Biochemist: Which surface of the target does the binder cover?

Structural biologist: A stretch of the N-terminal helix, plus a nearby loop and its flanking strands, on a tRNA-specific adenosine deaminase from Ktedonobacterales. The structures and binding effects here are all computed, not measured.

Biochemist: The target sequence is: METDRFYLELALQEAERAGQEGTYPIGALVVDPDGIILSKGRNQVYSAGDYTAHAEVDAIRNAGGRLMALSYREKCALYTTLEPCLMCTGALLLANIARVVWAANDPDYGALHTCYDGGLYPALFAPLLMTATPDPIIANCVHDLMQQWIADPKPQKARWTGMKQ

The starting design, a 69-residue minibinder, is: MNLEAMSAAELIDLYMELNDKAYDAKMAVFNAEDEGQPIREVRRLLRAWTAIMGQVQEVYEAYQRKKAQ

Modelled complex:
């Protein structure tokens, strides 16, 4: 509850960093069952030129071999600023994440609750706990960051041209 | 170290430093158990991990007090 807010605040700092780098302002964390942060991640789609470099995938990759420990199977939590898309939903399920927490819903690309409510892959979803939008203040911060990024074309252009105009 | 004198940003930096030490301390306990180390050594490592987790909690609480101001 208060700890969920704390981890989402840290994910929001990663989201701000991604926005400053000229890519989607989305951040994530992987946390172990004792509350130890295993990794941070942030969107790098436009900063690394990689359409799969989403914050959730980055956080899972950065946890790396730590997350492969058998003691962590279905024990770790993923915190993210924006509702996971279809790709990231698959990634967190296959990474054996026990709980996913997101700050803001994504009406365009959010897929996690839709896949769950649709009854897809019930064995994969059965152990997963979901906490949507537990803190409206953080959700508003995520929305503001995304609006600022959408409205500012310079970060995208600067990244792809290699020069600020 | 006076936690109450630290900014919110400094408290987060300290939190992450202690977080990384806590991970290493946790793995030291698990590795010692897997290697079959004497119970005295495992208990020493467990106390060290517990102490670091206590420091993490203290910094977390200081951060929450700072944010409440």
């Amino acid at each position: 509850m208060e700890t969920d807010r704390f981890y989402l605040e840290l994910a929001l700092q990663e989201a701000e960093r991604a926005g400053q780098e000229g890519t989607y302002p989305i951040g994530a964390l992987v946390v172990d069952p004792d509350g130890i942060i295993l990794s941070k991640g942030r969107n790098q789609v436009y900063s690394a030129g990689d359409y799969t470099a989403h914050a959730e995938v980055d956080a899972i990759r950065n946890a790396g071999g730590r997350l492969m420990a058998l003691s962590y199977r279905e024990k770790c939590a993923l915190y993210t600023t924006l509702e996971p898309c279809l790709m990231c939903t698959g990634a967190l399920l296959l990474a054996n994440i026990a709980r996913v927490v997101w700050a803001a819903n994504d009406p365009d690309y959010g897929a996690l609750h839709t896949c769950y409510d649709g009854g897809l892959y019930p064995a994969l979803f059965a152990p997963l706990l979901m906490t949507a939008t537990p803190d409206p203040i953080i959700a508003n911060c995520v929305h503001d960051l995304m609006q600022q990024w959408i409205a500012d074309p310079k970060p995208q252009k600067a990244r792809w041209t290699g020069m600020k105009q | 170290m006076n936690l109450e004198a630290m900014s919110a940003a400094e408290l987060i930096d300290l939190y992450m430093e202690l977080n990384d030490k806590a991970y290493d301390a946790k793995m030291a306990v698990f590795n010692a158990e897997d290697e079959g180390q004497p119970i005295r050594e495992v208990r020493r490592l467990l106390r060290a991990w517990t102490a670091i987790m206590g420091q993490v909690q203290e910094v977390y609480e200081a951060y929450q007090r700072k944010k409440a101001q």

Each mutant is compared with the incumbent, the best design so far. Going by the predictions, is Phe30Asp with Gln64Tyr worth synthesizing for tighter binding?

Structural biologist: The binder's Phe30 grazes target Ser71, and its Gln64 grazes target Phe6. No, predicted binding is far worse. No reliable pose emerges, so the cause is unclear.

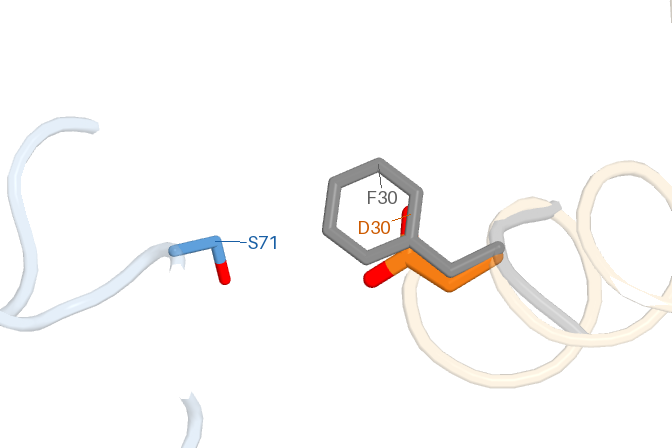
Phe30Asp near target Ser71, overlaid on the earlier pose, with old side chains gray, new ones orange and target residues blue. Here and below, any dashes link polar atoms that lie close in one sampled model; only those that persist from model to model count as bonds in the text.

Biochemist: Is Tyr15Phe with Phe30His expected to make a better binder?

Structural biologist: Tyr15, on the binder's first helix, rests against target Phe6, while Phe30 skims Ser71. Yes, the prediction improves, and this becomes the incumbent. Phe15 keeps the ring contact without the hydroxyl, and His30 has no steady partner. Neither substitution can be credited individually.

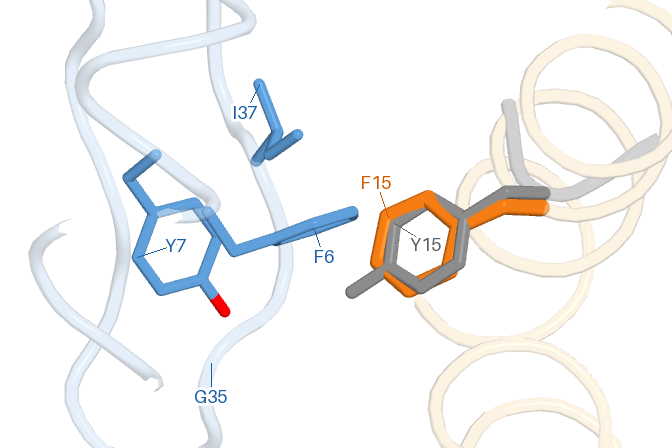
Tyr15Phe with target Phe6, Tyr7, Gly35 and Ile37.

Biochemist: Does Phe15Val leave predicted affinity intact?

Structural biologist: It removes the ring lying against target Phe6. No, predicted affinity drops sharply. Val15 still reaches Phe6, but binder Ile12 loses it, and binder Tyr60 gains a hydrogen bond to the backbone of target Glu2. A small, branched side chain probably cannot fill the ring's space.

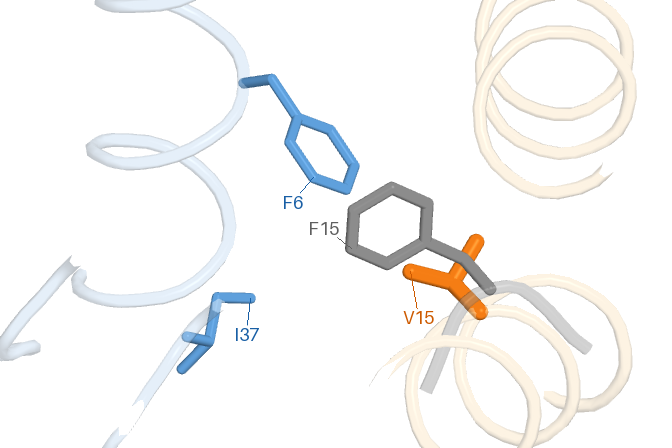
Phe15Val with target Phe6 and Ile37.

Biochemist: What is your best estimate for Val42Ile with Trp49Met?

Structural biologist: Both sit on the second helix, where Val42 has no steady target contact and Trp49 leans on target Asp34. Binding weakens, by this estimate. Ile42 stays uninvolved and Met49 only brushes Asp34. Losing the broad indole is the likelier cause, though it is not isolated.

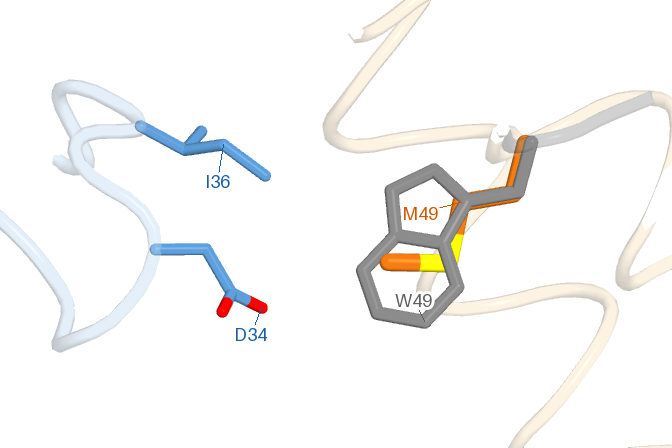
Trp49Met with target Asp34 and Ile36.

Biochemist: Is Phe15Leu with Gln55Glu predicted to bind less well than the incumbent?

Structural biologist: Phe15 meets target Phe6, while Gln55, on the second helix, has no lasting partner. Yes, much less well in the prediction, with no dependable pose. The valine result makes the missing ring a suspect, but the added charge could contribute.

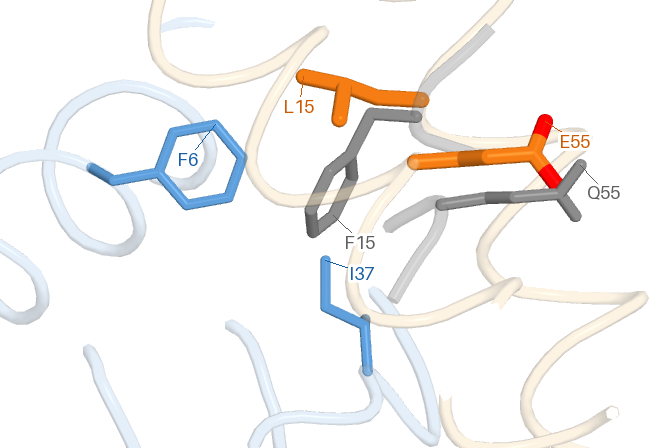
Phe15Leu and Gln55Glu, with target Phe6 and Ile37.

Biochemist: Briefly, how does Thr50Gln change modelled binding?

Structural biologist: Thr50, on the second helix, makes no steady target contact. The substitution boosts predicted binding and joins the incumbent. Gln50 finds no partner either, so contacts do not explain the gain. Glutamine generally suits helices better than threonine, which might steady neighboring Trp49.

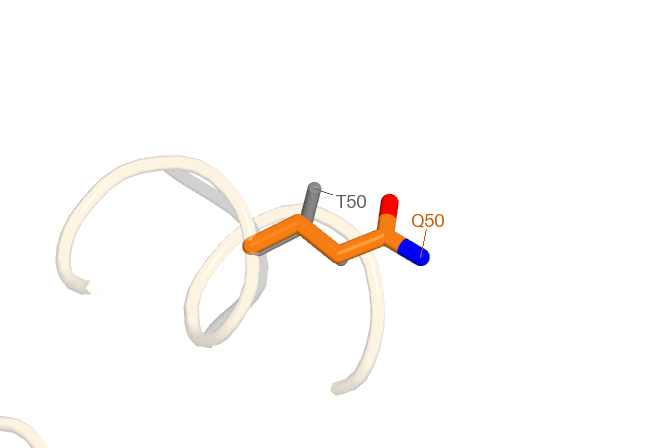
Thr50Gln, with no target residue close enough to draw.

Biochemist: Is Asn2Asp with Val56Ile worth making for tighter predicted binding?

Structural biologist: Neither Asn2, in the binder's opening loop, nor Val56, on its second helix, holds onto the target. Probably not; predicted binding looks unchanged. The replacements stay out of contact too, so the incumbent stands.

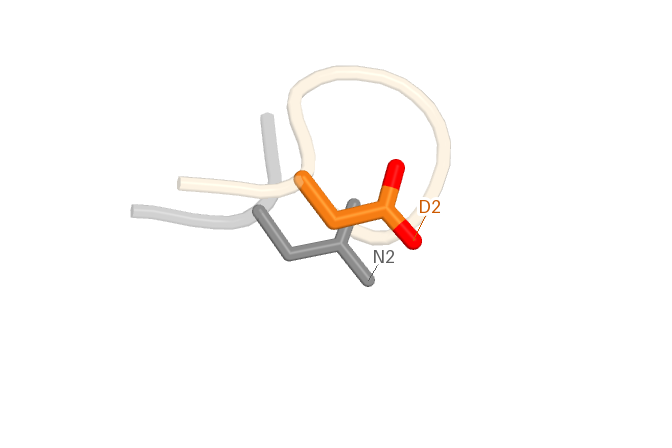
Asn2Asp, with no target residue in drawing range.

Biochemist: Is Phe15Met with Met16Leu expected to improve the binder?

Structural biologist: Phe15 touches target Phe6, and adjacent Met16 lies against target Ile37 and Lys40. No, it is predicted to be far worse. Met15 retains Phe6, but Leu16 hardly reaches either partner. Losing the ring and methionine's reach may both matter.

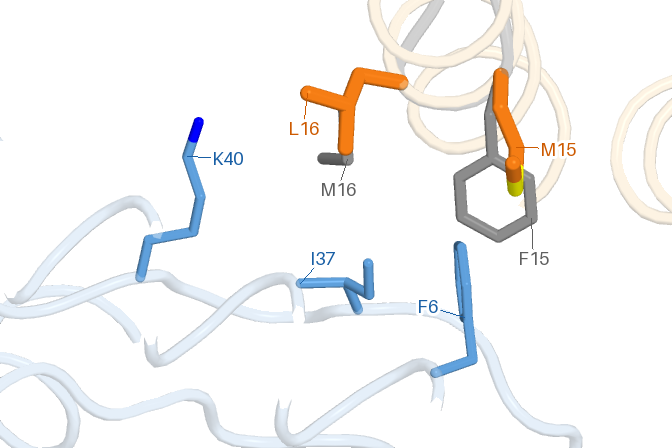
Met16Leu and Phe15Met, with target Phe6, Ile37 and Lys40.

Biochemist: Does predicted affinity survive Glu61Asp?

Structural biologist: Glu61, on the second helix, has no regular target partner. Yes, computed affinity is intact. Asp61 keeps the charge and also makes no steady contact. Binder Asn19 picks up target Ile36, without evident benefit.

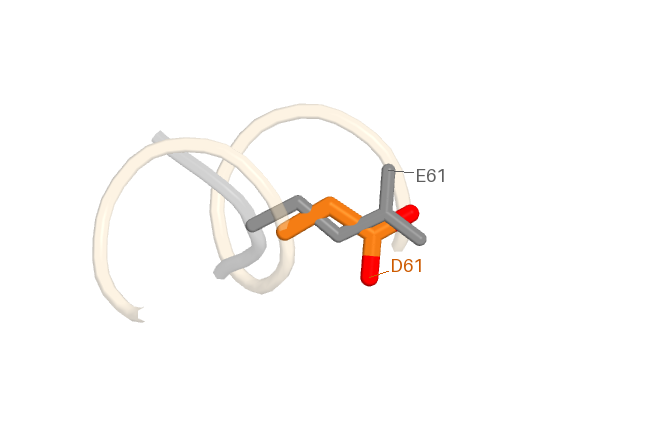
Glu61Asp, with no target residue near enough to show.

Biochemist: Does Phe15Tyr with Met53Arg strengthen, weaken or preserve computed binding?

Structural biologist: Phe15 sits against target Phe6, and Met53, on the second helix, against target Ile36. The pair preserves it, by this estimate, and is not carried forward. Tyr15 keeps the aromatic contact, while Arg53 leaves Ile36 and just grazes target Asp34. Both may be tolerated, or their effects may cancel.

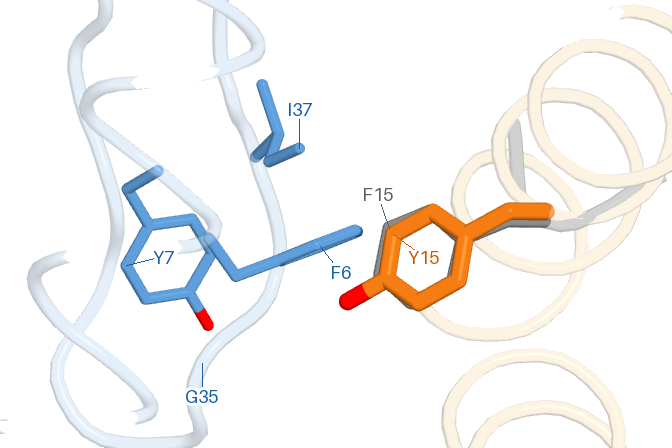
Phe15Tyr with target Phe6, Tyr7, Gly35 and Ile37.

Biochemist: Is Met53Ile expected to bind less well than the incumbent?

Structural biologist: Met53 reaches over to target Ile36. Yes, less well, according to the prediction. Ile53 has no steady contact, although binder Asn19 gains Ile36. Since arginine also gives up Ile36, the trouble may be isoleucine's short, branched shape.

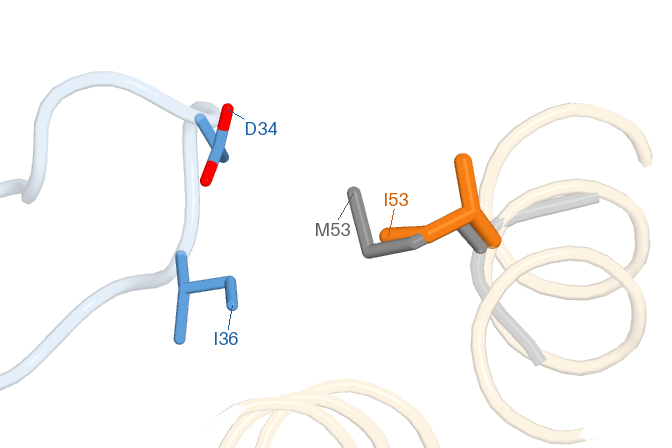
Met53Ile with target Asp34 and Ile36.

Biochemist: What does Lys26Phe with Tyr63Trp do to modelled binding?

Structural biologist: Lys26, on the first helix, forms salt bridges with target Asp32 and Asp34 and lies along Ile36. Tyr63, on the second, touches target Phe6 and hydrogen-bonds to Glu9. The pair erodes predicted binding severely. Phe26 meets target Tyr72 instead, and Trp63 touches Phe6 and Glu9 without the hydrogen bond. Binder Lys67 gains a salt bridge to Glu9, but Ile12 loses target Phe6 and Met16 loses target Lys40. Leaving the aspartates without their positive partner is plausibly a major cost.

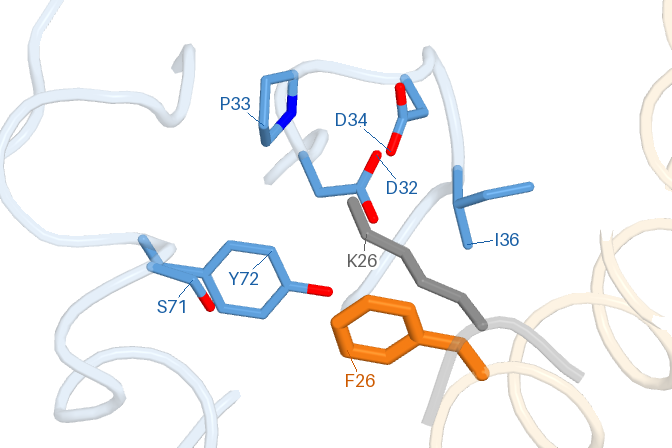
Lys26Phe with target Asp32, Asp34, Ile36 and Tyr72.

Biochemist: Is Ala22Met with Lys26Tyr worth synthesizing?

Structural biologist: Ala22, on the first helix, nestles against target Ile36, and Lys26 pairs with those aspartates. No, it is expected to bind far worse, and no trustworthy pose appears. Tyrosine cannot form the salt bridges, and methionine may crowd Ile36.

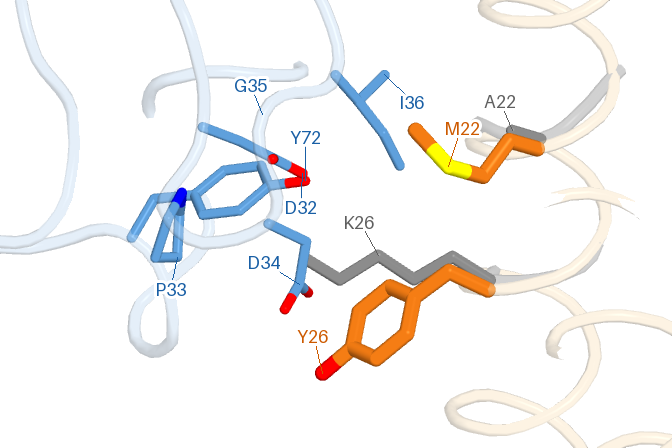
Lys26Tyr and Ala22Met overlaid on the earlier pose, with target Asp32, Asp34, Ile36 and Tyr72.

Biochemist: Is Met16Gln with Tyr60Ile predicted to give a better binder?

Structural biologist: Met16 covers target Ile37 and Lys40, while Tyr60, on the second helix, flanks target Phe6. No, a worse one, as modelled. Gln16 hydrogen-bonds to Lys40 but gives up Ile37, Ile60 retains Phe6, and binder Phe15 adds target Leu10 and Ile37. These gains may not repay the lost methionine packing and aromatic ring.

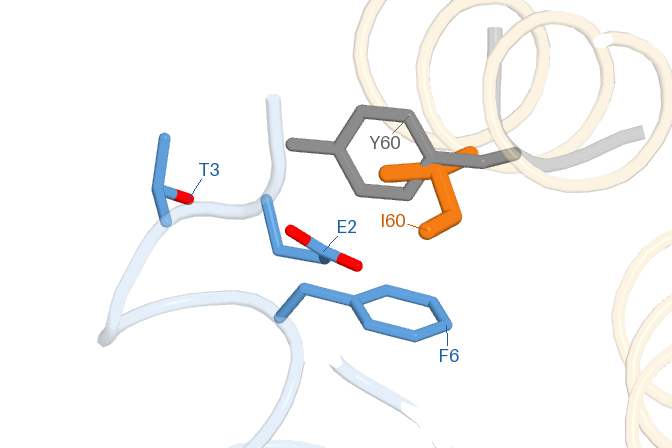
Tyr60Ile with target Glu2, Thr3 and Phe6.

Biochemist: Does Glu17Ala leave computed affinity intact?

Structural biologist: Glu17 is on the first helix, with no steady hold on the target. Yes, predicted affinity holds. Ala17 has no partner either, so this charge seems dispensable, but the incumbent stays.

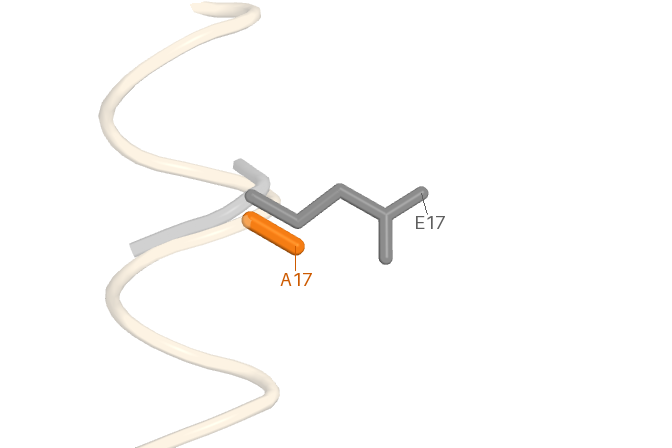
Glu17Ala, with no target residue close enough to draw.

Biochemist: And your estimate for Ala22Gly?

Structural biologist: Ala22 presses its methyl group against target Ile36. Binding is preserved, by this estimate. Gly22 scarcely meets Ile36, but binder Asn19 now contacts it and may compensate. The incumbent keeps alanine.

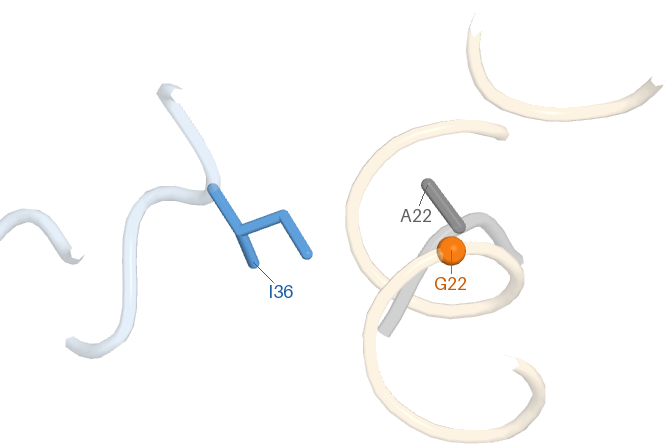
Ala22Gly with target Ile36.

Biochemist: Is Phe15Leu with Gln64Tyr predicted to bind less well than the incumbent?

Structural biologist: Phe15 rests on target Phe6, and Gln64, on the second helix, brushes target Glu2 and Phe6. Yes, far less well, by prediction. Leu15 still meets Phe6. Tyr64 lies against target Met1 and Phe6 and hydrogen-bonds to Glu9 and the Phe6 backbone, so extra contacts are no guarantee. Each substitution also appears in another poor mutant, leaving the cause unresolved.

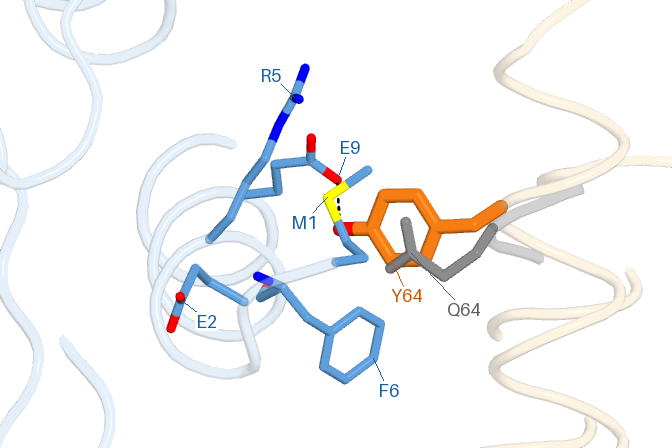
Gln64Tyr with target Met1, Glu2, Arg5, Phe6 and Glu9.

Biochemist: How is Lys67Arg expected to change binding?

Structural biologist: Lys67, near the end of the second helix, lightly touches target Glu9. Predicted binding stays as it is. Arg67 forms a salt bridge with Glu9 but approaches target Arg5, so attraction and repulsion may cancel.

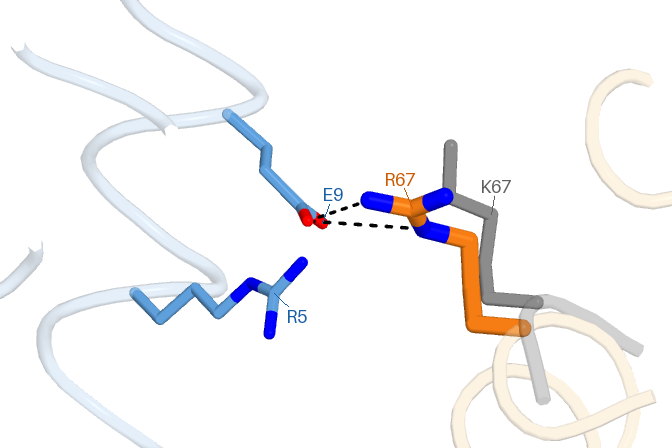
Lys67Arg with target Arg5 and Glu9.

Biochemist: Is Ile12Glu with Tyr60Trp worth making?

Structural biologist: Ile12, on the first helix, fits against target Phe6 and Leu10, and Tyr60 also borders Phe6. No, predicted binding is far worse, with no convincing pose. Burying a carboxylate on that hydrophobic patch is probably costly, and the larger tryptophan may fit poorly.

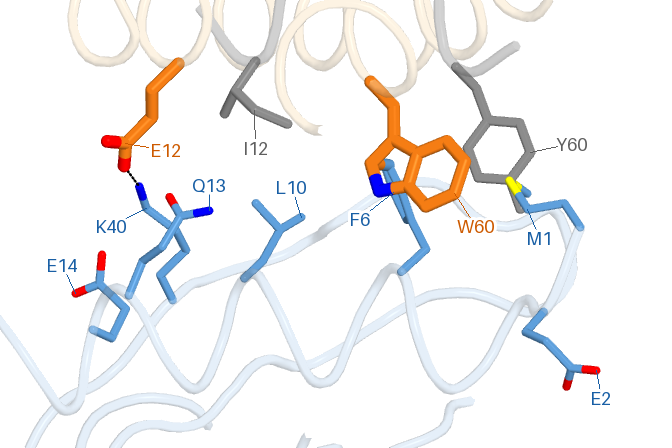
Tyr60Trp and Ile12Glu, with target Glu2, Phe6, Leu10, Gln13 and Lys40.

Biochemist: Which design comes out best overall?

Structural biologist: The one carrying Tyr15Phe, Phe30His and Thr50Gln. It has a confidently modelled interface and is predicted to bind far better than the start. Its sequence is: MNLEAMSAAELIDLFMELNDKAYDAKMAVHNAEDEGQPIREVRRLLRAWQAIMGQVQEVYEAYQRKKAQ

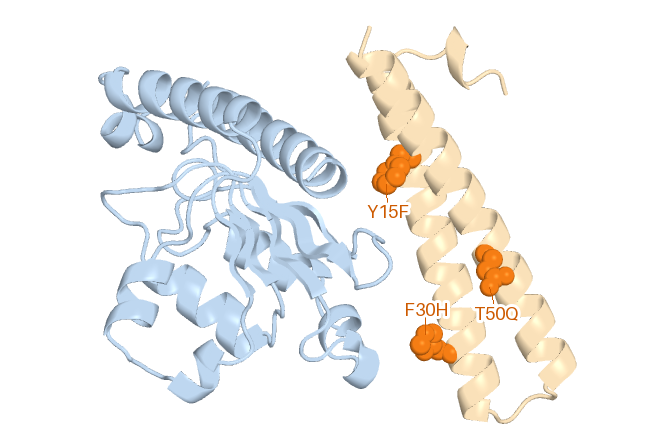
The final complex, with the target pale blue, the binder pale orange and side chains that differ from the start as orange spheres.

Biochemist: So what does this target want from a binder?

Structural biologist: The predictions favor hydrophobic cover for target Phe6, supplied by binder Ile12, Phe15, Tyr60 and Tyr63, whose hydroxyl also reaches target Glu9. Position 15 appears to need an aromatic ring, since every mutant with valine, leucine or methionine there fares far worse, though only valine is tested alone.

Along the target's loop, they favor binder Met16 against Ile37 and Lys40, a small residue at 22 and a long one at 53 near Ile36, Trp49 beside Asp34, and a positive Lys26 for Asp32 and Asp34. Much of that evidence comes from paired substitutions. Binder Asn19 hydrogen-bonds to the Ile37 backbone, and binder Tyr23 meets Ile36, Leu38 and Arg66, but neither is varied. Away from the contacts, glutamine is favored over threonine at 50.

The predictions argue against isoleucine at 53 and, less directly, against a charge at 12, an aromatic residue at 26 or tyrosine at 64. Above all, they favor keeping the packing around target Phe6 and the charge pairing at the loop over trading either for new contacts.